The target is arylacetamide deacetylase from Pentapetalae.

Target sequence: MSEEPDTWLTDVADFSKVFISGDSAGGNIAHNLAVRLGAGSPELAPVLVRGYVLLAPYFGGTVKSKSEAEGPKEAFLNWELIDRFWRLSIPIGETTDHPLVNPFGPQSRSLEPLDLDPILVVMGGSDLLKDRAKDYAERLQNWGKDTQYVEFEGQQHGFFTINPNSEPATKLMQIIKTFVVEKST

Starting binder sequence: VFDFKIDDDGLASLTLSFDLKDDDGNIIFSFSVTVIIPKKDKNGKKIPISEDDLKDLLLELLFS

A model of the two together, with the target as the first chain:
Amino acid sequence: MSEEPDTWLTDVADFSKVFISGDSAGGNIAHNLAVRLGAGSPELAPVLVRGYVLLAPYFGGTVKSKSEAEGPKEAFLNWELIDRFWRLSIPIGETTDHPLVNPFGPQSRSLEPLDLDPILVVMGGSDLLKDRAKDYAERLQNWGKDTQYVEFEGQQHGFFTINPNSEPATKLMQIIKTFVVEKST
Amino acid sequence: VFDFKIDDDGLASLTLSFDLKDDDGNIIFSFSVTVIIPKKDKNGKKIPISEDDLKDLLLELLFS
Repeated sequence: MSEEPDTWLTDVADFSKVFISGDSAGGNIAHNLAVRLGAGSPELAPVLVRGYVLLAPYFGGTVKSKSEAEGPKEAFLNWELIDRFWRLSIPIGETTDHPLVNPFGPQSRSLEPLDLDPILVVMGGSDLLKDRAKDYAERLQNWGKDTQYVEFEGQQHGFFTINPNSEPATKLMQIIKTFVVEKST
Repeated sequence: VFDFKIDDDGLASLTLSFDLKDDDGNIIFSFSVTVIIPKKDKNGKKIPISEDDLKDLLLELLFS
């Protein structure tokens, strides 16, 4: 059974045009893969990753962003939940400034000299994490990286999962498909 | 949990989802990582890749 489905995959997929997407903590993971793999993903040859999509990436830091400090009271992902996730995820003795958590923490290596494949960053405008992700995208853009930032006004953390058939989620899918087409040519 | 899809435009995706649960088994947080692979231009040549090979690739991307 499994052998037969595998042959149709090879008829459809172009492994020289791979993209990696991650939502929430998966967006943090996708970022760290972009850094680890570097432009052109040489360690994966002949598989070629062409770009990354960070959906509501879950970055941290010991200094709160403006949205984390002052953010919308209606946010589904409130500060208590954000703090709880980090406490459950980070080893005892570490903080949210750890380089894998905060790409711009005091011990994090500079991303400026790195050669990175294209990155698309997407946030909901009512997400407490939005200003941290916006700062991430703006820093990369200022360093000349191919980085796009898209914010969906009024949308919560994970809106594309909560309401996958909604107009914002449908619009997001089109943005991702456009990104895939543009970066694989 | 793995989930494989091909949309109407031929865009293939393989998603690995994670749940963080409390002591009572209630899901506190969920997140995922997805590999997105567009269709071949001009129906390129077959490459014999098994489902297990694809899962191994995704796991290598995430954990190696």

All structures and binding effects described here are computed predictions, and none has been measured.

Predicted binding by the p.Leu11Phe/p.Lys39Val/p.Ile49Val variant surpasses that of the starting binder. In the binder's second strand, Phe11 keeps leucine's contact with target Lys177 and also reaches Val180, plausibly because the ring covers more nonpolar surface. Loop residue 39 gives up a marginal contact, while Val49 moves from target Phe15 to Ala13. The pose shifts, bringing binder Asp53 and Leu57 against Phe15 and costing contacts with target Trp8, Leu9 and Asp14. No single substitution can be credited, and all three enter the parent sequence.

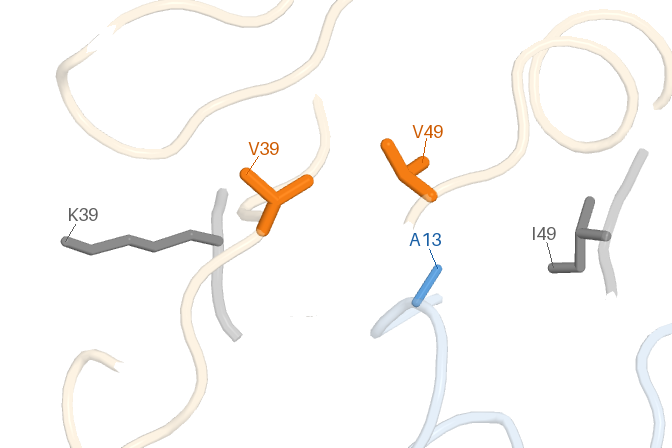
Substitutions p.Ile49Val and p.Lys39Val near target Ala13, with the old binder overlaid on the new pose, old side chains in gray, new ones in orange and target residues in blue. Dashes in these pictures mark polar contacts in a single prediction; the text goes by what most predictions agree on, which may be fewer bonds.

The binder is next changed by p.Asp9Glu/p.Phe29Leu, with no net effect on predicted binding. Glu9, in a loop, still touches target Lys177 but loses the salt bridge. Leu29, in the third strand, meets target Tyr58 and Phe85 just as phenylalanine does, so a smaller hydrophobic side chain appears adequate here. A new salt bridge between binder Asp22 and target Arg84 may offset the lost one. The parent sequence stays as it is.

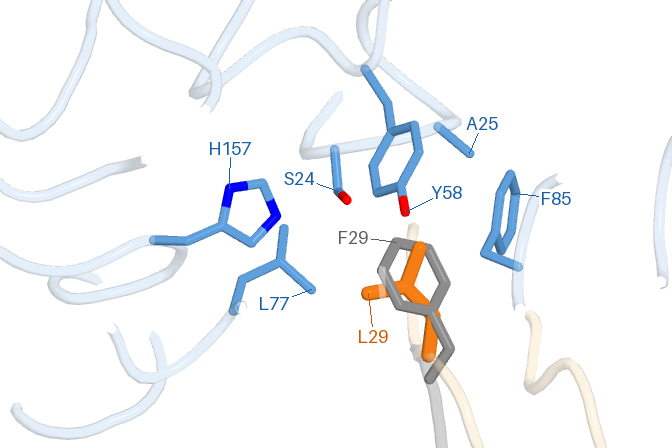
Substitution p.Phe29Leu, with target residues including Tyr58, Leu77 and Phe85.

Carrying p.Leu20Ile/p.Pro48Phe, the binder is predicted to bind better than the parent sequence. Binder Ile20, in the second strand, stays against target Phe85 but leaves Leu88. Loop residue Phe48 retains the backbone hydrogen bond to target Ala13 and loses proline's contact with Val12. The contacts do not explain the gain, although β-branched isoleucine generally suits a strand. Both substitutions are carried forward.

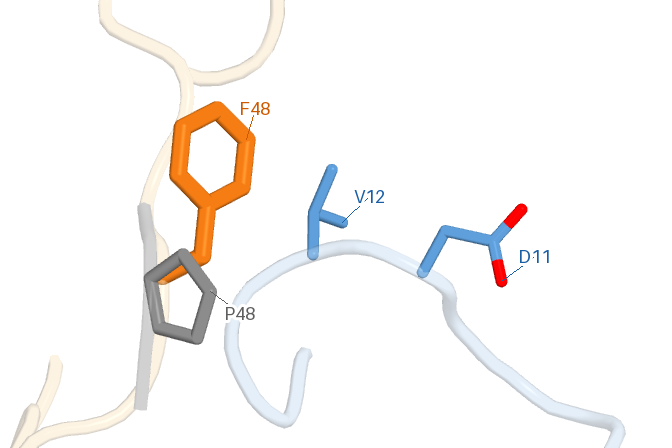
Substitution p.Pro48Phe beside target Asp11 and Val12.

Under the p.Phe31Leu/p.Val39Phe variant, interaction with the target is expected to be strongly disfavoured. Binder Phe31, in the third strand, spans target Ala25 and Ile29, whereas leucine reaches only Ala25. Phe39 finds no lasting partner, and binder Leu61 loses its hydrogen bond to target Arg36. Poorer coverage of the nonpolar helical surface at position 31 is a likely contributor. Neither substitution is kept.

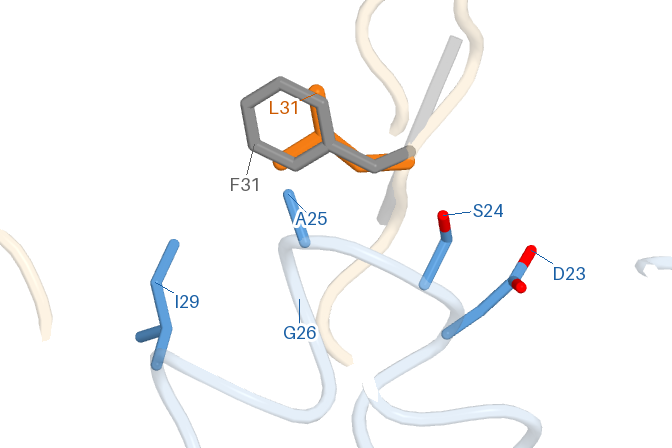
Substitution p.Phe31Leu, with target residues including Ala25, Gly26 and Ile29.

Binding is evaluated for p.Thr34Ser/p.Leu61Asn, which hurts it badly in the prediction. Ser34 preserves the third strand's backbone pairing with target Ser21. In the binder's helix, however, Leu61 nestles among target Ile20, Leu33 and Leu44 and hydrogen-bonds to Arg36, and asparagine abandons all of these for Phe15. The pose shifts, and binder Leu57 loses target Val18 and Val47. A polar amide probably suits this hydrophobic cluster poorly. The parent sequence is retained.

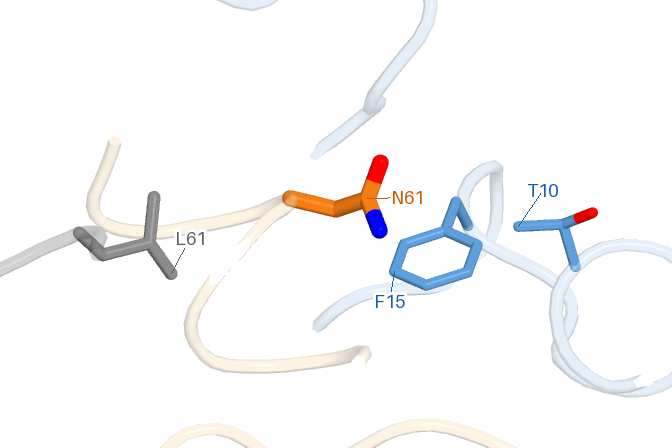
Substitution p.Leu61Asn with target Thr10 and Phe15, the old binder overlaid on the new pose.

The p.Asp7Glu/p.Phe29Leu/p.Asp53Ser combination reduces predicted affinity for the target. Asp7, in the binder's first strand, forms a salt bridge with target Lys177, which the longer glutamate fails to hold despite its identical charge. Leu29 touches target Tyr58 as well as Phe85, and Ser53 in the helix settles against Phe15. Since Leu29 appeared earlier without net cost, suspicion falls on positions 7 and 53. The variant is set aside.

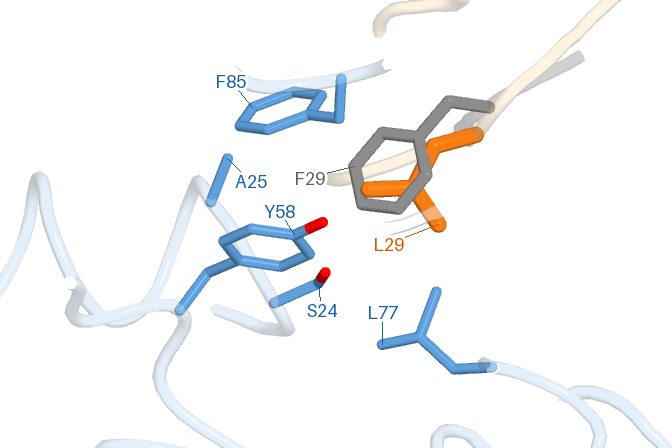
Substitution p.Phe29Leu, with target residues including Ala25, Tyr58 and Phe85.

Predicted binding by the p.Ile20Val/p.Ser32Leu/p.Val33Arg variant trails far behind that of the parent sequence. No reliable pose emerges, so the new contacts are unknown. In the parent, binder Ile20 touches target Phe85, Ser32 pairs with the backbone of Asp23, and Val33 lies against Gly26 and Ile29. A long, charged arginine in that small nonpolar site is a plausible cause, though not an isolated one. Nothing is carried forward.

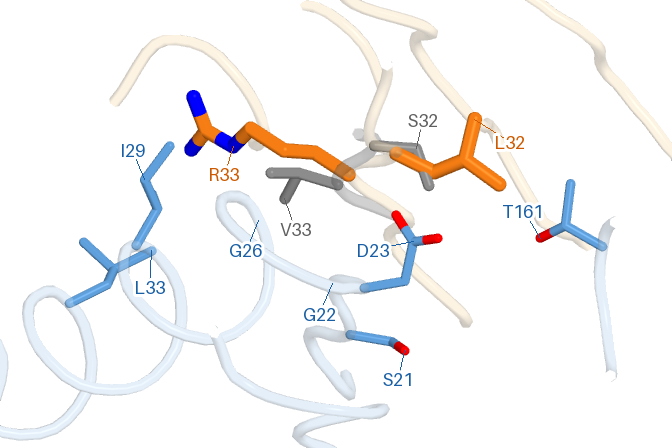
Substitutions p.Ser32Leu and p.Val33Arg, with target residues including Asp23, Gly26 and Ile29.

When the binder is changed by p.Phe29Leu/p.Ser32Gln/p.Phe48Glu, the modelled result is impaired binding. Leu29 again meets target Tyr58 and Phe85. Gln32 keeps the backbone pairing with target Asp23 and adds a hydrogen bond, but neighbouring Val33 loses target Gly26. Glu48 no longer holds the backbone bond to target Ala13, perhaps because an acid is unwelcome near target Asp11 and Asp14. The parent sequence stands.

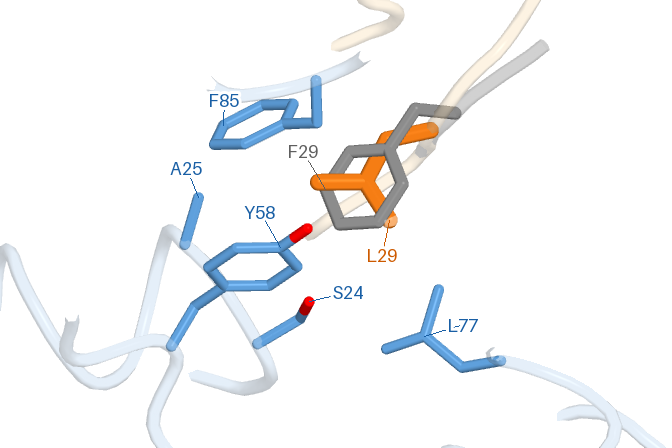
Substitution p.Phe29Leu, with target residues including Ser24, Tyr58 and Phe85.

With p.Phe29Trp/p.Val33Gln/p.Leu61Tyr, the binder is predicted to bind far worse than the parent sequence. The complex cannot be placed with confidence. All three original side chains occupy hydrophobic sites on the target: position 29 at Phe85, position 33 at Gly26 and Ile29, and position 61 at Ile20, Leu33 and Leu44. Each replacement is larger and brings a polar group, so crowding or unsatisfied hydrogen bonding could be responsible. None is kept.

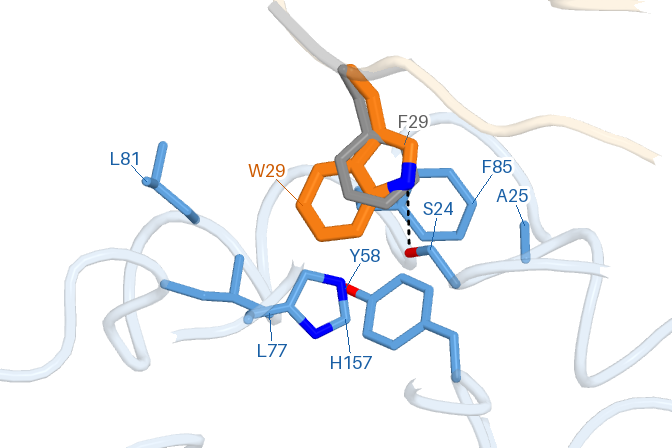
Substitution p.Phe29Trp, with target residues including Tyr58, Leu81 and Phe85.

The p.Ile20Val/p.Ile37Leu/p.Asp53Glu variant is expected to disfavour interaction with the target. One carbon shorter than isoleucine, binder Val20 only grazes target Phe85 and Leu88. Leu37, in the third strand, keeps target Phe15 but trades Ala13 and Asp14 for Val18, while Glu53 makes fuller contact with Phe15. Looser packing at position 20 or 37 may outweigh these additions. The parent sequence is unchanged.

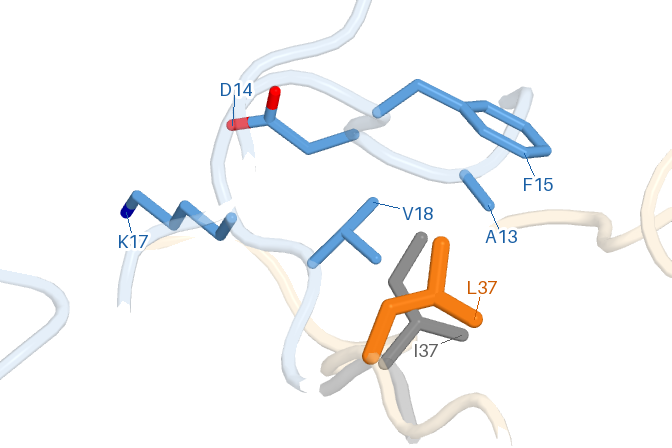
Substitution p.Ile37Leu, with target residues including Ala13, Phe15 and Val18.

Evaluation of p.Asp53Phe/p.Leu54Val indicates that the pair hurts predicted binding. Both positions lie in the binder's helix by target Phe15. Phe53 rests against that ring, which aspartate only brushes, and Val54 keeps leucine's contact with it. The contacts offer no clear reason for the decline, although valine is generally a poorer helix former than leucine. Both substitutions are dropped.

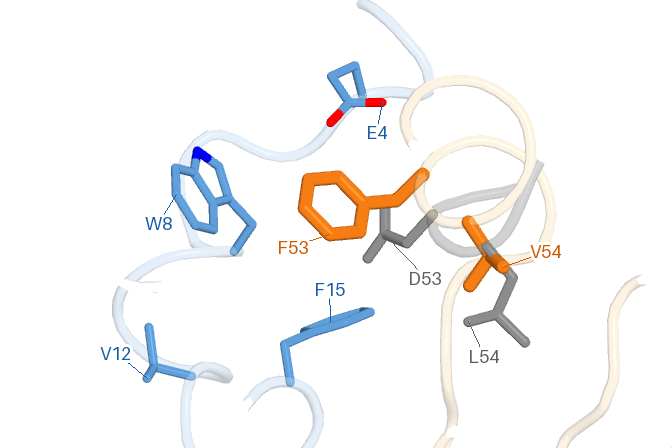
Substitutions p.Asp53Phe and p.Leu54Val, with target residues including Trp8, Val12 and Phe15.

The p.Phe31Ala/p.Thr34Leu pair sharply reduces computed affinity for the target. Binder Ala31 touches target Ala25 but cannot reach Ile29. Leu34 keeps the backbone bond to target Ser21 and also leans against that residue. Both variants that shrink Phe31 lose Ile29 and fare much worse, which suggests that the ring matters, though each carries a second substitution. The parent sequence is retained.

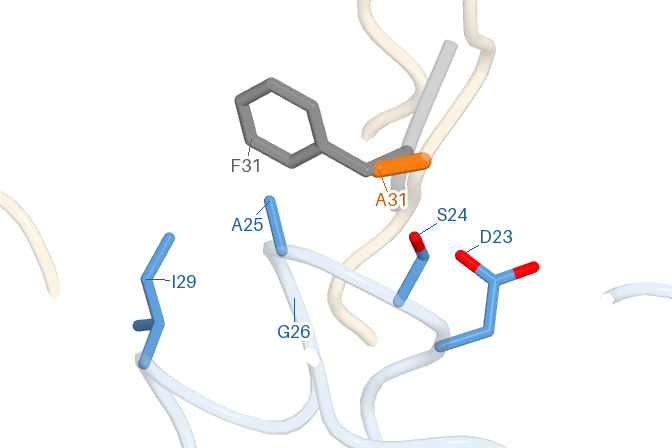
Substitution p.Phe31Ala, with target residues including Ala25, Gly26 and Ile29.

Modelled binding by the p.Asp9Met/p.Ile20Phe/p.Leu62His variant falls well short of that of the parent sequence. Uncharged Met9 touches target Lys177 without a salt bridge, and the bridge from binder Asp7 disappears too. Phe20 leaves target Phe85 and only skims Ser89. His62, in the helix, gains hydrogen bonds to target Arg36, apparently too little to make up for those losses. The variant is not kept.

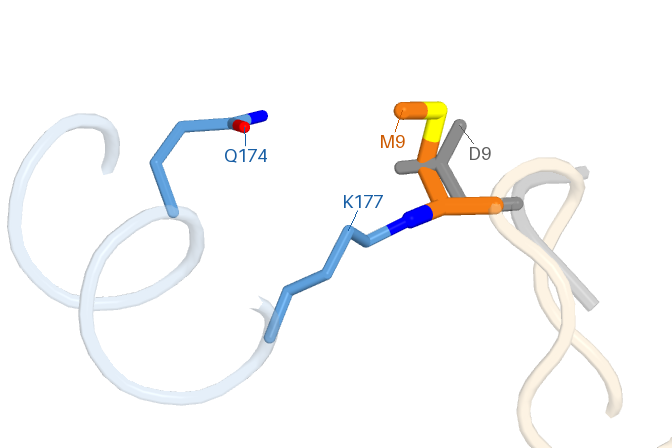
Substitution p.Asp9Met beside target Gln174 and Lys177.

Changing the binder by p.Pro38Tyr/p.Glu60Tyr/p.Leu61Asp brings a large predicted impairment. Tyr38, in the third strand, adds a backbone bond to proline's contact with target Lys17 and reaches Val180 and Val181. Tyr60 has no stable partner. Asp61 gives up leucine's close fit with target Ile20, Leu33 and Leu44, retaining only glancing contacts. The cost of putting a charge in this hydrophobic cluster probably exceeds any gain at position 38. The parent sequence stands.

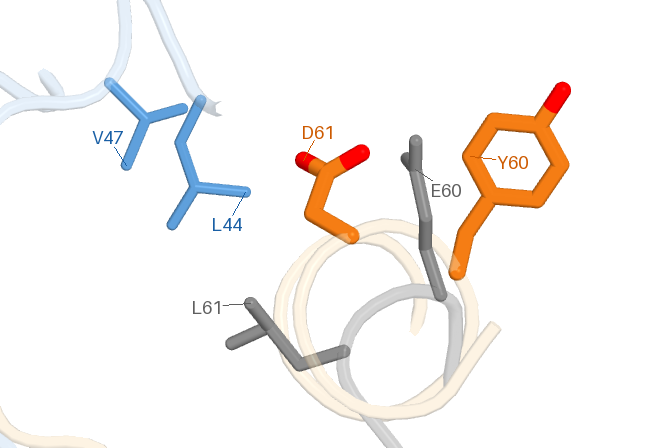
Substitutions p.Leu61Asp and p.Glu60Tyr with target Leu44 and Val47, the old binder overlaid on the new pose.

Carrying p.Asp7Trp/p.Ser32Lys, the binder is impaired in predicted binding relative to the parent sequence. Trp7 replaces the salt bridge to target Lys177 with packing against Met173 and Lys177. Lys32 keeps the backbone pairing with target Asp23 but forms no salt bridge to it, and binder Val33 loses target Gly26. As with Glu7, the lost charge pair at position 7 may contribute. Neither substitution is adopted.

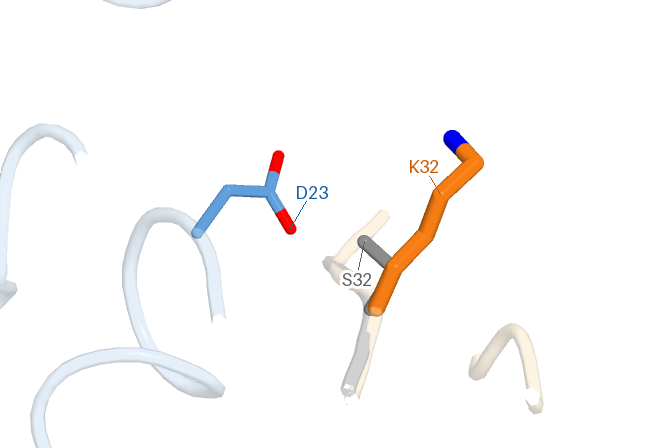
Substitution p.Ser32Lys beside target Asp23.

Under the p.Ile6Val/p.Ile47Leu/p.Leu61Ile variant, interaction with the target is expected to be favoured. Position 6 has no lasting target contact before or after. Leu47, in a loop, lies along target Asp11, Val12 and Ala13, which isoleucine does not engage. Ile61 preserves leucine's contacts with target Ile20, Leu33, Leu44 and Arg36, and binder Glu60 gains Leu44, although Val33 and Ile37 lose target Gly26 and Asp14, respectively. The added loop packing is a plausible source of the gain, but is not tested alone. All three substitutions are carried forward.

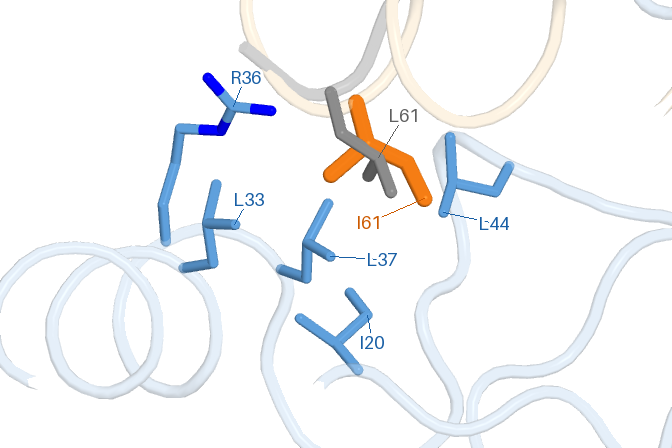
Substitution p.Leu61Ile among target Ile20, Leu33, Arg36, Leu37 and Leu44.

This variant is the best design overall, with a confidently modelled interface and far better predicted binding than the starting binder. It carries p.Ile6Val/p.Leu11Phe/p.Leu20Ile/p.Lys39Val/p.Ile47Leu/p.Pro48Phe/p.Ile49Val/p.Leu61Ile.

Final binder sequence: VFDFKVDDDGFASLTLSFDIKDDDGNIIFSFSVTVIIPVKDKNGKKLFVSEDDLKDLLLEILFS

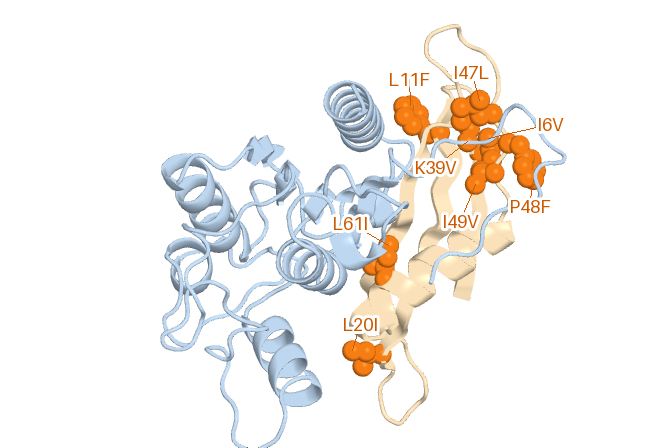
The whole final complex, with the target in pale blue, the binder in pale orange and side chains that differ from the start as orange spheres.

For this target, the predictions favour a binder strand whose residues 32, 34 and 36 pair with the backbone of target Asp23, Ser21 and Phe19, flanked by well-fitted hydrophobic side chains. These are phenylalanine at binder position 31 for target Ala25 and Ile29, valine at 33 for Ile29, isoleucine at 20 and phenylalanine or leucine at 29 for Phe85, and isoleucine or leucine at 61 for Ile20, Leu33 and Leu44. They also favour nonpolar binder residues at 47 to 49 along target Asp11 to Phe15, and Asp7, Asp9 and Phe11 around target Lys177, with glutamate apparently tolerated at 9.

Because every variant combines substitutions, the cautions are inferences. The predictions argue against shrinking binder Phe31, resizing Ile20, enlarging Ser32, putting polar or charged groups at 33 or 61, and giving up the salt bridge from Asp7. Extra contact alone is no guide: serine, glutamate and phenylalanine at binder position 53 all engage target Phe15 more fully, yet each appears in a variant predicted to bind more weakly.